# Stepwise substitutions in an antibody Fv against a fungal glycan amidase

The target was peptide-N4-(N-acetyl-beta-glucosaminyl)asparagine amidase A from Botryosphaeriales, possibly a single domain of it: MGNGEIVNGHGPLTLQKALDIARDNESGVDPSVYAFLQRELQSVWSKLLAQPDDYVFTRDEFGLFNYFRQQYDGNEVATKAVQRFWNHYRNADPASRG

The starting antibody Fv was: VH: QVQLKQSDAELVKPGASVKISCKASGYKFTYYFMHWVKQKPEQGLDWIGYIDPADGFIKYNEKFKDKVTLTADKSSSTASMHLNSLTSEDSAVYFCKRDEFYYDYWGQGTTLTVSS VL: DILMTQSHKFMSTSVGDRVSITCKASQDISDELAWYQQKPGRSPKVLIYSASRRRTGVPDRFTGSGSGTDFTLTISNVQSEDLTDYFCQQYYSSSETFGVGTKLELK

The predicted pose of the binder on its target:
């Protein structure tokens, strides 16, 4: 996600910026930032479900999924996707990027 | 809240071995790699390696592969680094850090002093 | 491993100045570079990620630029509390490597 939705008082939101805001404000996240993150999560979840055995999260998608991970505790599709992300990451050494 | 609490400073003699621990709390220990970094004042930060607590997979910086052994204990949410055959070159501050790429958490550091 | 080179171990400056600290990667790492500040006796703190994105709470006087192999951290209007150590780090590879650091000192 290169360029995100513009939120009043924040300028353009990207997934990375929205996650930073959410992670740094554990006592209360700006509702519009949270709503942005939930829409992004739904999009990532849809991509995962389209290829439940093969989809590899990007790093930003992993971060987003992990922020909401309590919602997926015990979910087998989510668990395998997280394992697949880390396996892909550790196999993508300096000569290539996975 | 995420915390990485490292074991206390160590003063040891050359030739000895030491274990530095890093206890994680506030997150699912098995979801993130745990990295270790060495810092000497004049040499900056040296990446030592990481362990995946989920399955025990380890990747070492080649420079440290014969010096360091990484372990992780799921039941105590504790990552540990064992250093063997200590010399004065091993005197440094050692940090654990959780792998979150552009967003990471560091332990407070453990000072190791190797002195005869 | 990807080598991260900071060409200056020490840089001298004055409060109010503008300084630029450089970092070069031995291969293309896209924008997957972070800048850290470290004060004596403290753990490193992320200032900039994705080469140019300021972490929440970091003053506007810190800016990051570059992509590929050449990266710059610029500090405008240097404050006395900025006179400390700065490291670059790549996270393109799981073998996350650091520059040796640049110490910013009072001239």
């Amino acid at each position: 996600m290169g360029n995100g939705e513009i939120v009043n008082g924040h300028g353009p939101l990207t997934l990375q910026k929205a996650l930073d805001i959410a992670r740094d404000n554990e006592s209360g996240v700006d509702p519009s930032v949270y709503a942005f993150l939930q829409r992004e999560l739904q999009s990532v979840w849809s991509k995962l479900l389209a290829q439940p055995d093969d989809y590899v999260f990007t790093r930003d998608e992993f971060g987003l999924f992990n922020y909401f991970r309590q919602q997926y505790d015990g979910n087998e599709v989510a668990t395998k996707a997280v394992q697949r992300f880390w396996n892909h990451y550790r196999n993508a050494d300096p000569a290539s990027r996975g | 809240q995420v915390q990485l609490k490292q074991s206390d400073a160590e003063l040891v003699k050359p030739g000895a071995s030491v274990k530095i621990s890093c206890k994680a709390s506030g997150y699912k220990f098995t979801y993130y790699f745990m990295h270790w970094v060495k810092q000497k004042p004049e040499q900056g930060l040296d990446w030592i390696g990481y362990i995946d607590p989920a399955d025990g997979f380890i990747k070492y910086n080649e420079k440290f592969k014969d010096k360091v052994t990484l372990t992780a204990d799921k039941s105590s949410s504790t990552a540990s680094m064992h250093l063997n055959s200590l010399t004065s070159e091993d005197s440094a501050v050692y940090f654990c850090k959780r792998d979150e790429f552009y967003y990471d958490y560091w332990g407070q550091g453990t000072t190791l002093t190797v002195s005869s | 491993d990807i080598l991260m080179t900071q060409s200056h171990k020490f840089m001298s400056t004055s409060v109010g100045d503008r300084v630029s600290i450089t970092c070069k990667a031995s291969q293309d790492i896209s924008d997957e570079l972070a800048w850290y500040q470290q004060k004596p006796g403290r753990s490193p703190k992320v200032l900039i990620y994705s080469a140019s994105r300021r972490r929440t709470g970091v003053p506007d006087r810190f800016t990051g630029s570059g992509s590929g192999t050449d990266f710059t951290l610029t500090i405008s209007n240097v404050q006395s509390e900025d006179l400390t150590d700065y490291f670059c780090q790549q996270y393109y590879s799981s073998s996350e490597t650091f520059g040796v650091g640049t110490k910013l000192e009072l001239k």

Numbering runs sequentially along each chain, without an antibody scheme. Binder residues are marked VH or VL, and unmarked residues belong to the target.

The site was mostly helical. It offered an aromatic patch (F85, W86, Y89), a polar stretch (Q16, D20, R23, D24) and several further arginines, including R59, R90 and R97. All structures were predicted, and all verdicts on binding were computed from their interfaces rather than measured. Each step altered the parent, meaning the best design so far.

## Step 1: VH F to T at position 33, D to N at 99 and F to Y at 101

All three original residues lay against W86, and VH F101 in CDR-H3 also reached R59, F85 and Y89. The variant came out behind in the prediction and had no reliable pose. Disturbed packing on the aromatic patch was a plausible cause.

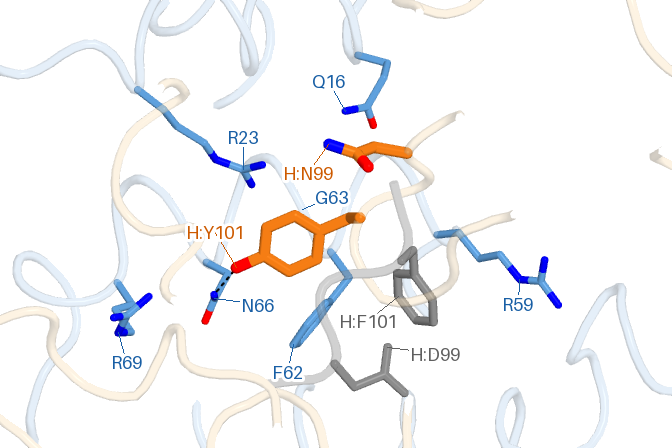
VH F to Y at 101 and D to N at 99 (old side chains gray, new orange), with target residues including R59, F62 and N66 in blue. In every panel, a dashed line is a polar contact in that particular model; the text goes by what most predictions agree on, which may be fewer bonds.

## Step 2: VH Y to M at position 31 and F to A at 57

VH Y31 in CDR-H1 rested on R69 and hydrogen-bonded to W86 through its backbone, while VH F57 in CDR-H2 covered R90. The pair was predicted to weaken binding. The pose was uncertain, but losing two rings that lay against arginines may have mattered.

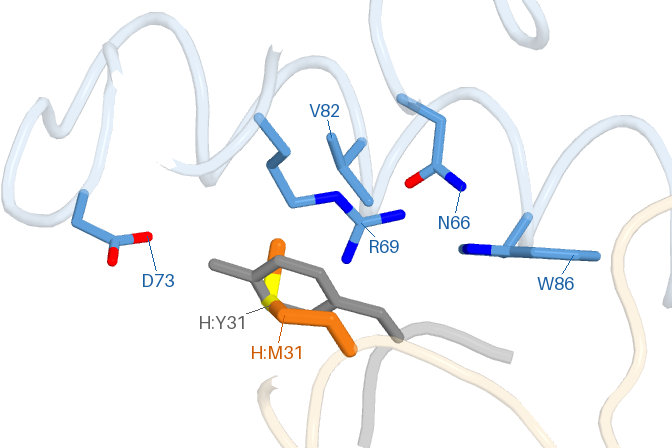
VH Y to M at 31, with target N66, R69 and W86.

## Step 3: VH F to W at position 101; VL E to H at 32

VH F101 sat on the aromatic patch, and VL E32 in CDR-L1 formed salt bridges with R59 and R97. This design underperformed in silico, leaving no trustworthy contacts to inspect. Either the larger ring or the lost negative charge could have been responsible.

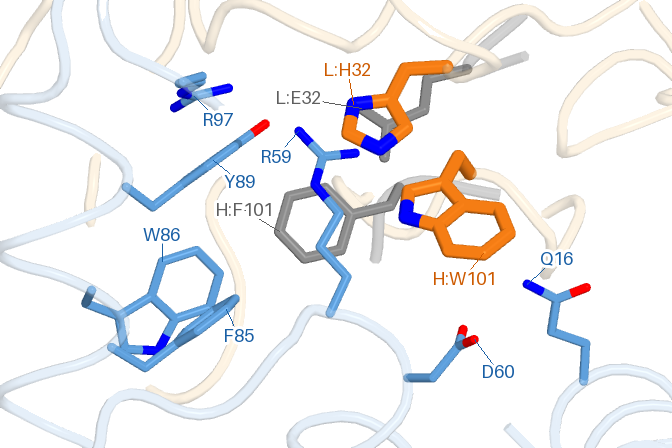
VH F to W at 101 and VL E to H at 32, with target R59, W86 and R97.

## Step 4: VH Y to F at position 32 and F to Y at 101; VL R to L at 55

VH Y32 in CDR-H1 hydrogen-bonded to N66, VH F101 met the aromatic patch, and VL R55 in CDR-L2 paired with D24. The combination was predicted to be damaging. No dependable pose emerged, though removing two polar partners and adding a hydroxyl at a hydrophobic contact could each have hurt.

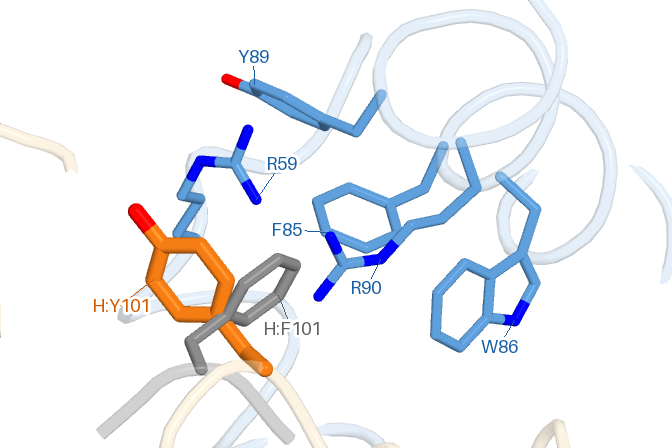
VH F to Y at 101, with target F85, W86 and Y89.

## Step 5: VH F to E at position 57 and E to Y at 100; VL S to L at 93

VH F57 leaned on R90, VH E100 in CDR-H3 made a salt bridge with R23, and VL S93 in CDR-L3 only grazed the target. The prediction put this variant behind the parent. Its placement was unreliable, so the lost charge opposite R23 was only one candidate explanation.

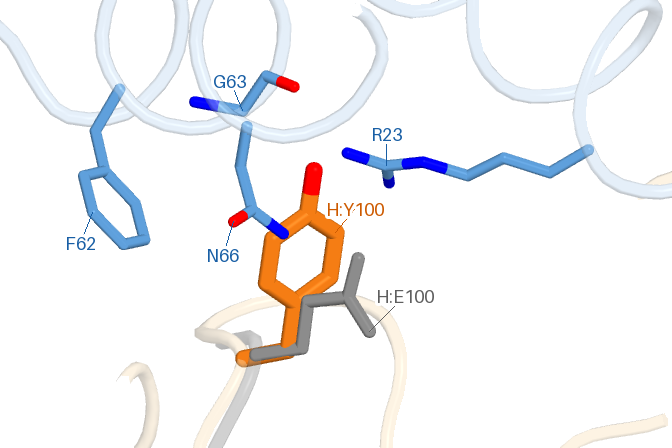
VH E to Y at 100, overlaid on the parent's pose, with target R23, F62 and N66.

## Step 6: VH Y to R at position 32; VL Y to F at 92

VH Y32 bonded to N66, while VL Y92 in CDR-L3 lay on R97 and made backbone hydrogen bonds to R59 and R97. Binding was predicted to weaken, again without a convincing pose. Another positive charge may have suited this arginine-rich surface poorly.

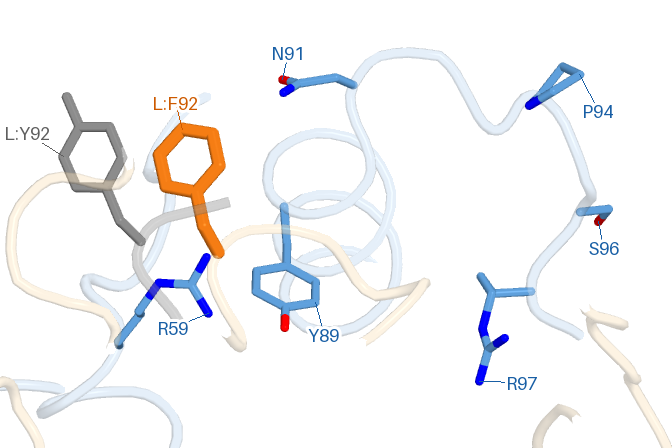
VL Y to F at 92, with target R59, P94 and R97.

## Step 7: VH F to L at position 33 and Y to W at 103

VH F33 in CDR-H1 contacted W86, Y89 and R90. VH Y103 in CDR-H3 lay along D20 and R23, hydrogen-bonding to D24 and the D20 backbone. The variant came out far ahead in the prediction and became the parent.

VH L33 kept W86 and Y89, VH W103 rested against R23 and D24, and the VL S93 backbone gained a bond to Y89. The broad indole may have covered the helix well enough to outweigh the lost hydrogen bonds, or leucine may have relieved crowding. Neither substitution was tested alone.

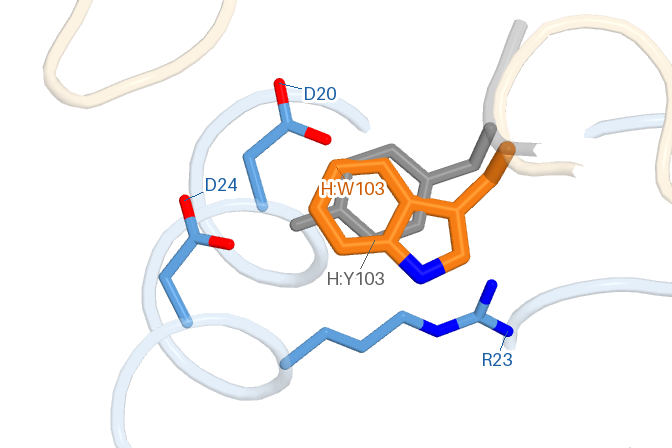
VH Y to W at 103, with target D20, R23 and D24.

## Step 8: VH D to P at position 52 and F to E at 57

Both CDR-H2 residues held R90, VH D52 by a salt bridge and VH F57 by packing. Their replacement underperformed in silico. Neither new residue kept a steady contact, and the pose shifted, with R90 trading VH D55 for VH D99. Proline may have distorted the loop.

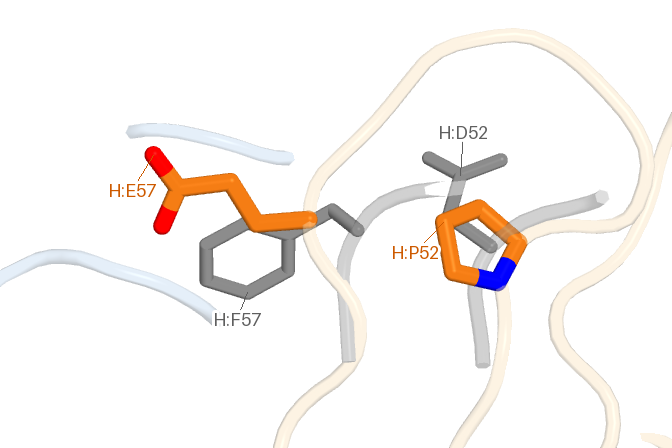
VH D to P at 52 and F to E at 57, with the parent overlaid on the new pose and no target residue near enough to draw.

## Step 9: VH D to S at position 52; VL Y to R at 49 and R to H at 53

VH D52 paired with R90, framework residue VL Y49 contacted Q16 and D20, and VL R53 in CDR-L2 bonded to Q16. The substitutions were predicted to be tolerated, finishing about level with the parent, which was retained. VH S52 hydrogen-bonded to R90, while VL R49 and VL H53 largely disengaged. The original contacts therefore seemed replaceable.

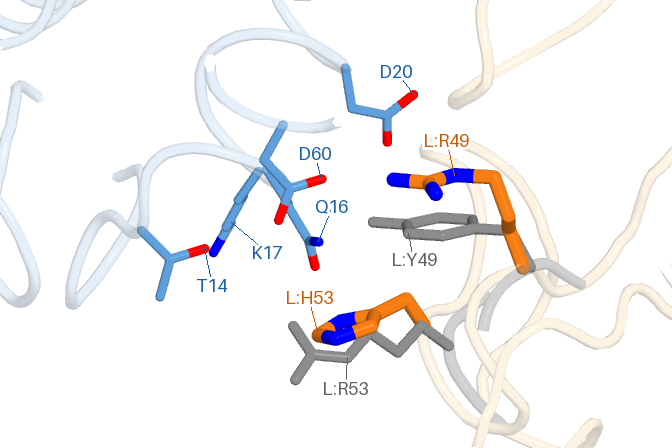
VL Y to R at 49 and R to H at 53, with target Q16, D20 and D60.

## Step 10: VH L to Y at position 33 and F to W at 101; VL S to D at 50

VH L33 and VH F101 shared W86 and Y89, and VL S50 in CDR-L2 brushed Q16. This set was predicted to be severely damaging. Both larger rings reached W86 and R90, but the pose moved and VH D52, VH D55 and VH F57 all lost R90. The aromatic patch probably could not accommodate so much added bulk.

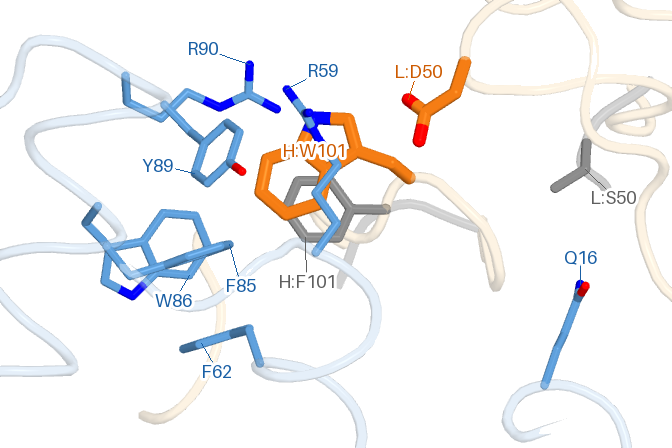
VH F to W at 101 and VL S to D at 50, with target R59, W86 and R90.

## Step 11: VH F to E at position 57 and D to S at 99; VL E to L at 96

VH F57 lay on R90, VH D99 in CDR-H3 pressed against W86, and VL E96 in CDR-L3 skimmed Y89. The variant outperformed the parent in silico, and all three substitutions were carried forward.

VH E57 still rested on R90, while VH S99 and VL L96 made no steady contact. VH Y31 gained packing with Q70 and backbone bonds to N66 and R69. Removing two carboxylates beside the aromatic patch may have lowered the cost of burying it. VH E57 had also appeared in two losing variants, so its own contribution was unclear.

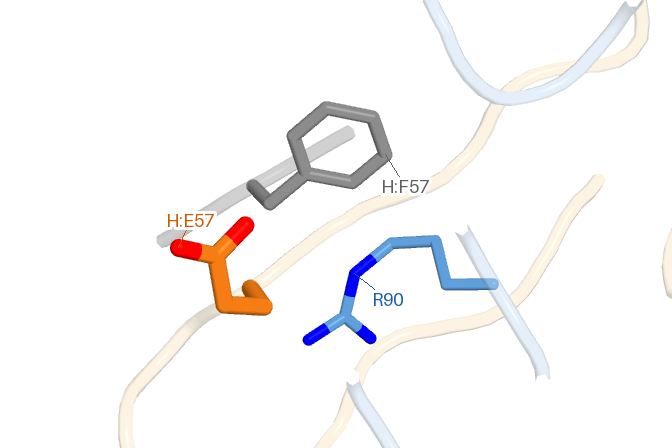
VH F to E at 57, with target R90.

## Step 12: VH Y to I at position 31 and Y to T at 102

VH Y31 now engaged N66, R69, Q70 and D73, and VH Y102 in CDR-H3 hydrogen-bonded to D20 and R23. The design fell far behind in the prediction. VH I31 made only a backbone bond to W86, and VH T102 touched Q16. The shorter side chains apparently could not reach the tyrosines' partners.

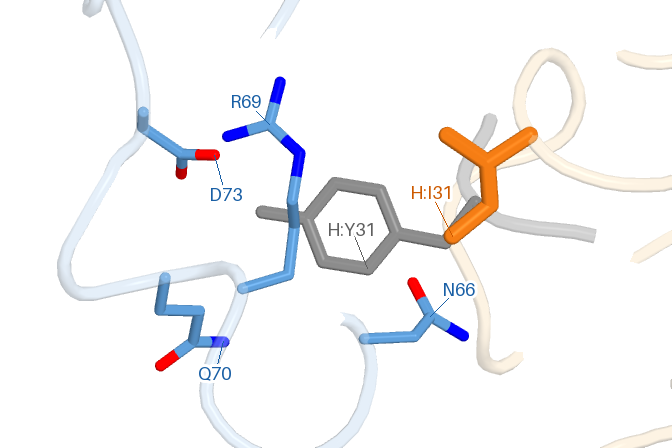
VH Y to I at 31, with target N66, R69, Q70 and D73.

## Step 13: VH L to P at position 33 and D to F at 52

VH L33 sat against W86, which VH D52 by now only brushed. The pair was predicted to weaken binding greatly. Both new residues contacted W86, and VH F52 added R90, but VH Y102 lost its bonds to D20 and R23, and VH Y31 its bond to N66. Local packing seemed to come at the expense of the wider fit.

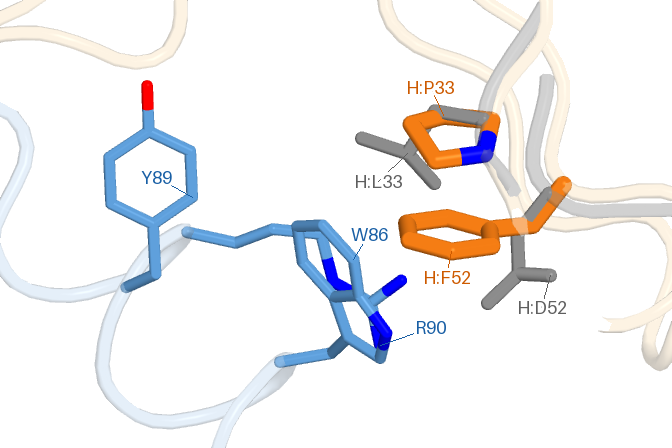
VH L to P at 33 and D to F at 52, with target W86, Y89 and R90.

## Step 14: VL R to K at position 55 and Y to Q at 91

VL R55 formed a salt bridge with D24, and the backbone of VL Y91 in CDR-L3 bonded to R59. The variant underperformed badly in silico, although both contacts survived. The harm was probably indirect: VH Y102 again lost its bonds to D20 and R23, and VH R98 came close to the like-charged R23.

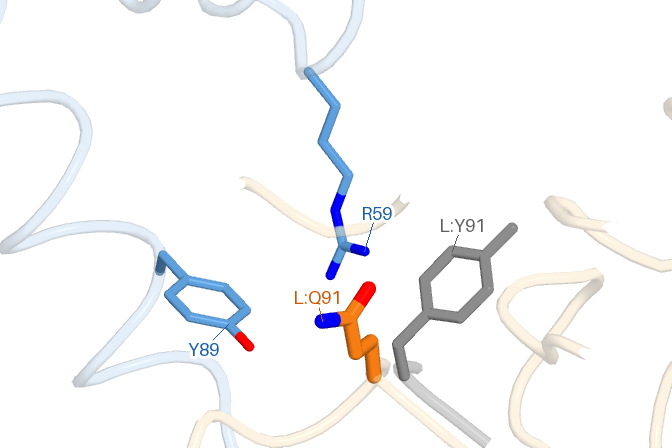
VL Y to Q at 91, with target R59 and Y89.

## Step 15: VH T to P at position 30 and E to Q at 57

VH T30 in CDR-H1 scarcely reached R69, and VH E57 lay against R90. The substitutions were predicted to be advantageous, giving a new parent. Their own contacts were unchanged and did not explain the gain. Elsewhere, VH L33 and VH Y50 settled onto Y89 and VL S93 onto P94, suggesting a subtle adjustment of the loops.

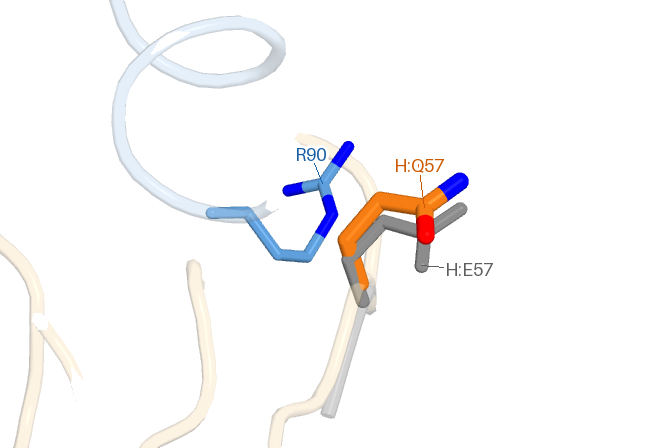
VH E to Q at 57, with target R90.

## Step 16: VL T to I at position 56 and Y to L at 92

VL T56 in CDR-L2 hydrogen-bonded to D24. VL Y92 bonded to R59 and had both packing and hydrogen bonds with P94 and R97. The variant came out behind in the prediction. VL I56 moved onto D20 and I21, while VL L92 kept R59 and P94 but lost R97. Nonpolar contacts probably failed to repay the missing hydrogen bonds.

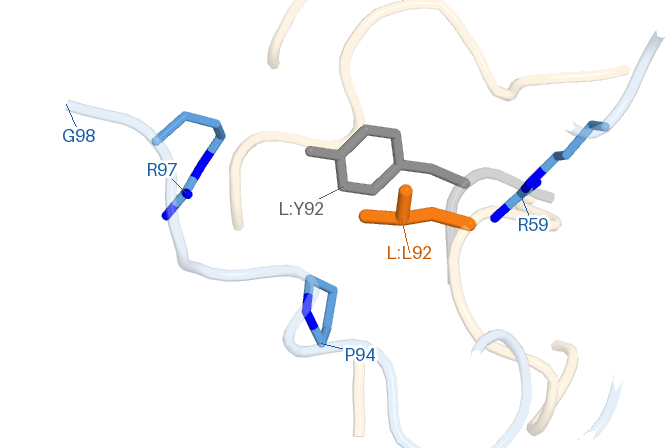
VL Y to L at 92, with target R59, P94 and R97.

## The final design and what the target wanted

The best design came from step 15 and finished far ahead of the start in the prediction: VH: QVQLKQSDAELVKPGASVKISCKASGYKFPYYLMHWVKQKPEQGLDWIGYIDPADGQIKYNEKFKDKVTLTADKSSSTASMHLNSLTSEDSAVYFCKRSEFYWDYWGQGTTLTVSS VL: DILMTQSHKFMSTSVGDRVSITCKASQDISDELAWYQQKPGRSPKVLIYSASRRRTGVPDRFTGSGSGTDFTLTISNVQSEDLTDYFCQQYYSSSLTFGVGTKLELK

It carried VH P30, VH L33, VH Q57, VH S99, VH W103 and VL L96.

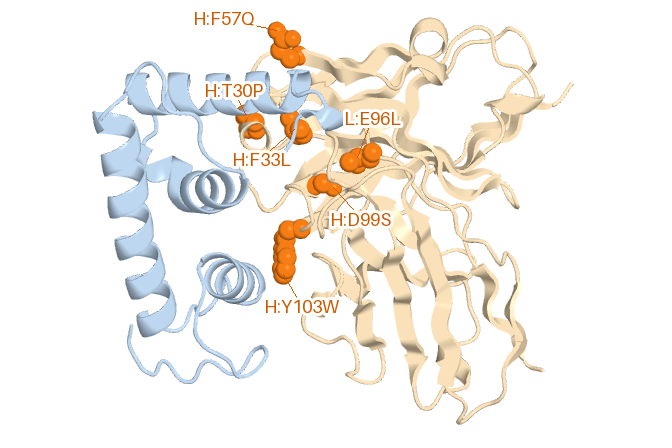
The final complex, with the target pale blue, the binder pale orange and side chains that differ from the start as orange spheres.

At the aromatic patch, the predictions favored moderately sized hydrophobic side chains, VH L33 and VH F101, with uncharged residues at VH 99 and VL 96. On the polar stretch they favored the broad ring of VH W103, the acid VH E100 opposite R23, and VH Y102, whose hydrogen bonds vanished in three large setbacks. VH Y31 and VL Y92 combined packing with hydrogen bonding, VL E32 matched R59 and R97, and neutral VH Q57 sufficed against R90.

The predictions disfavored variants with larger rings at VH 101, proline at VH 33 or VH 52, or shorter replacements for the tyrosines at VH 31, VH 102, VL 91 and VL 92. Because substitutions always came in groups, each of these preferences remained an inference.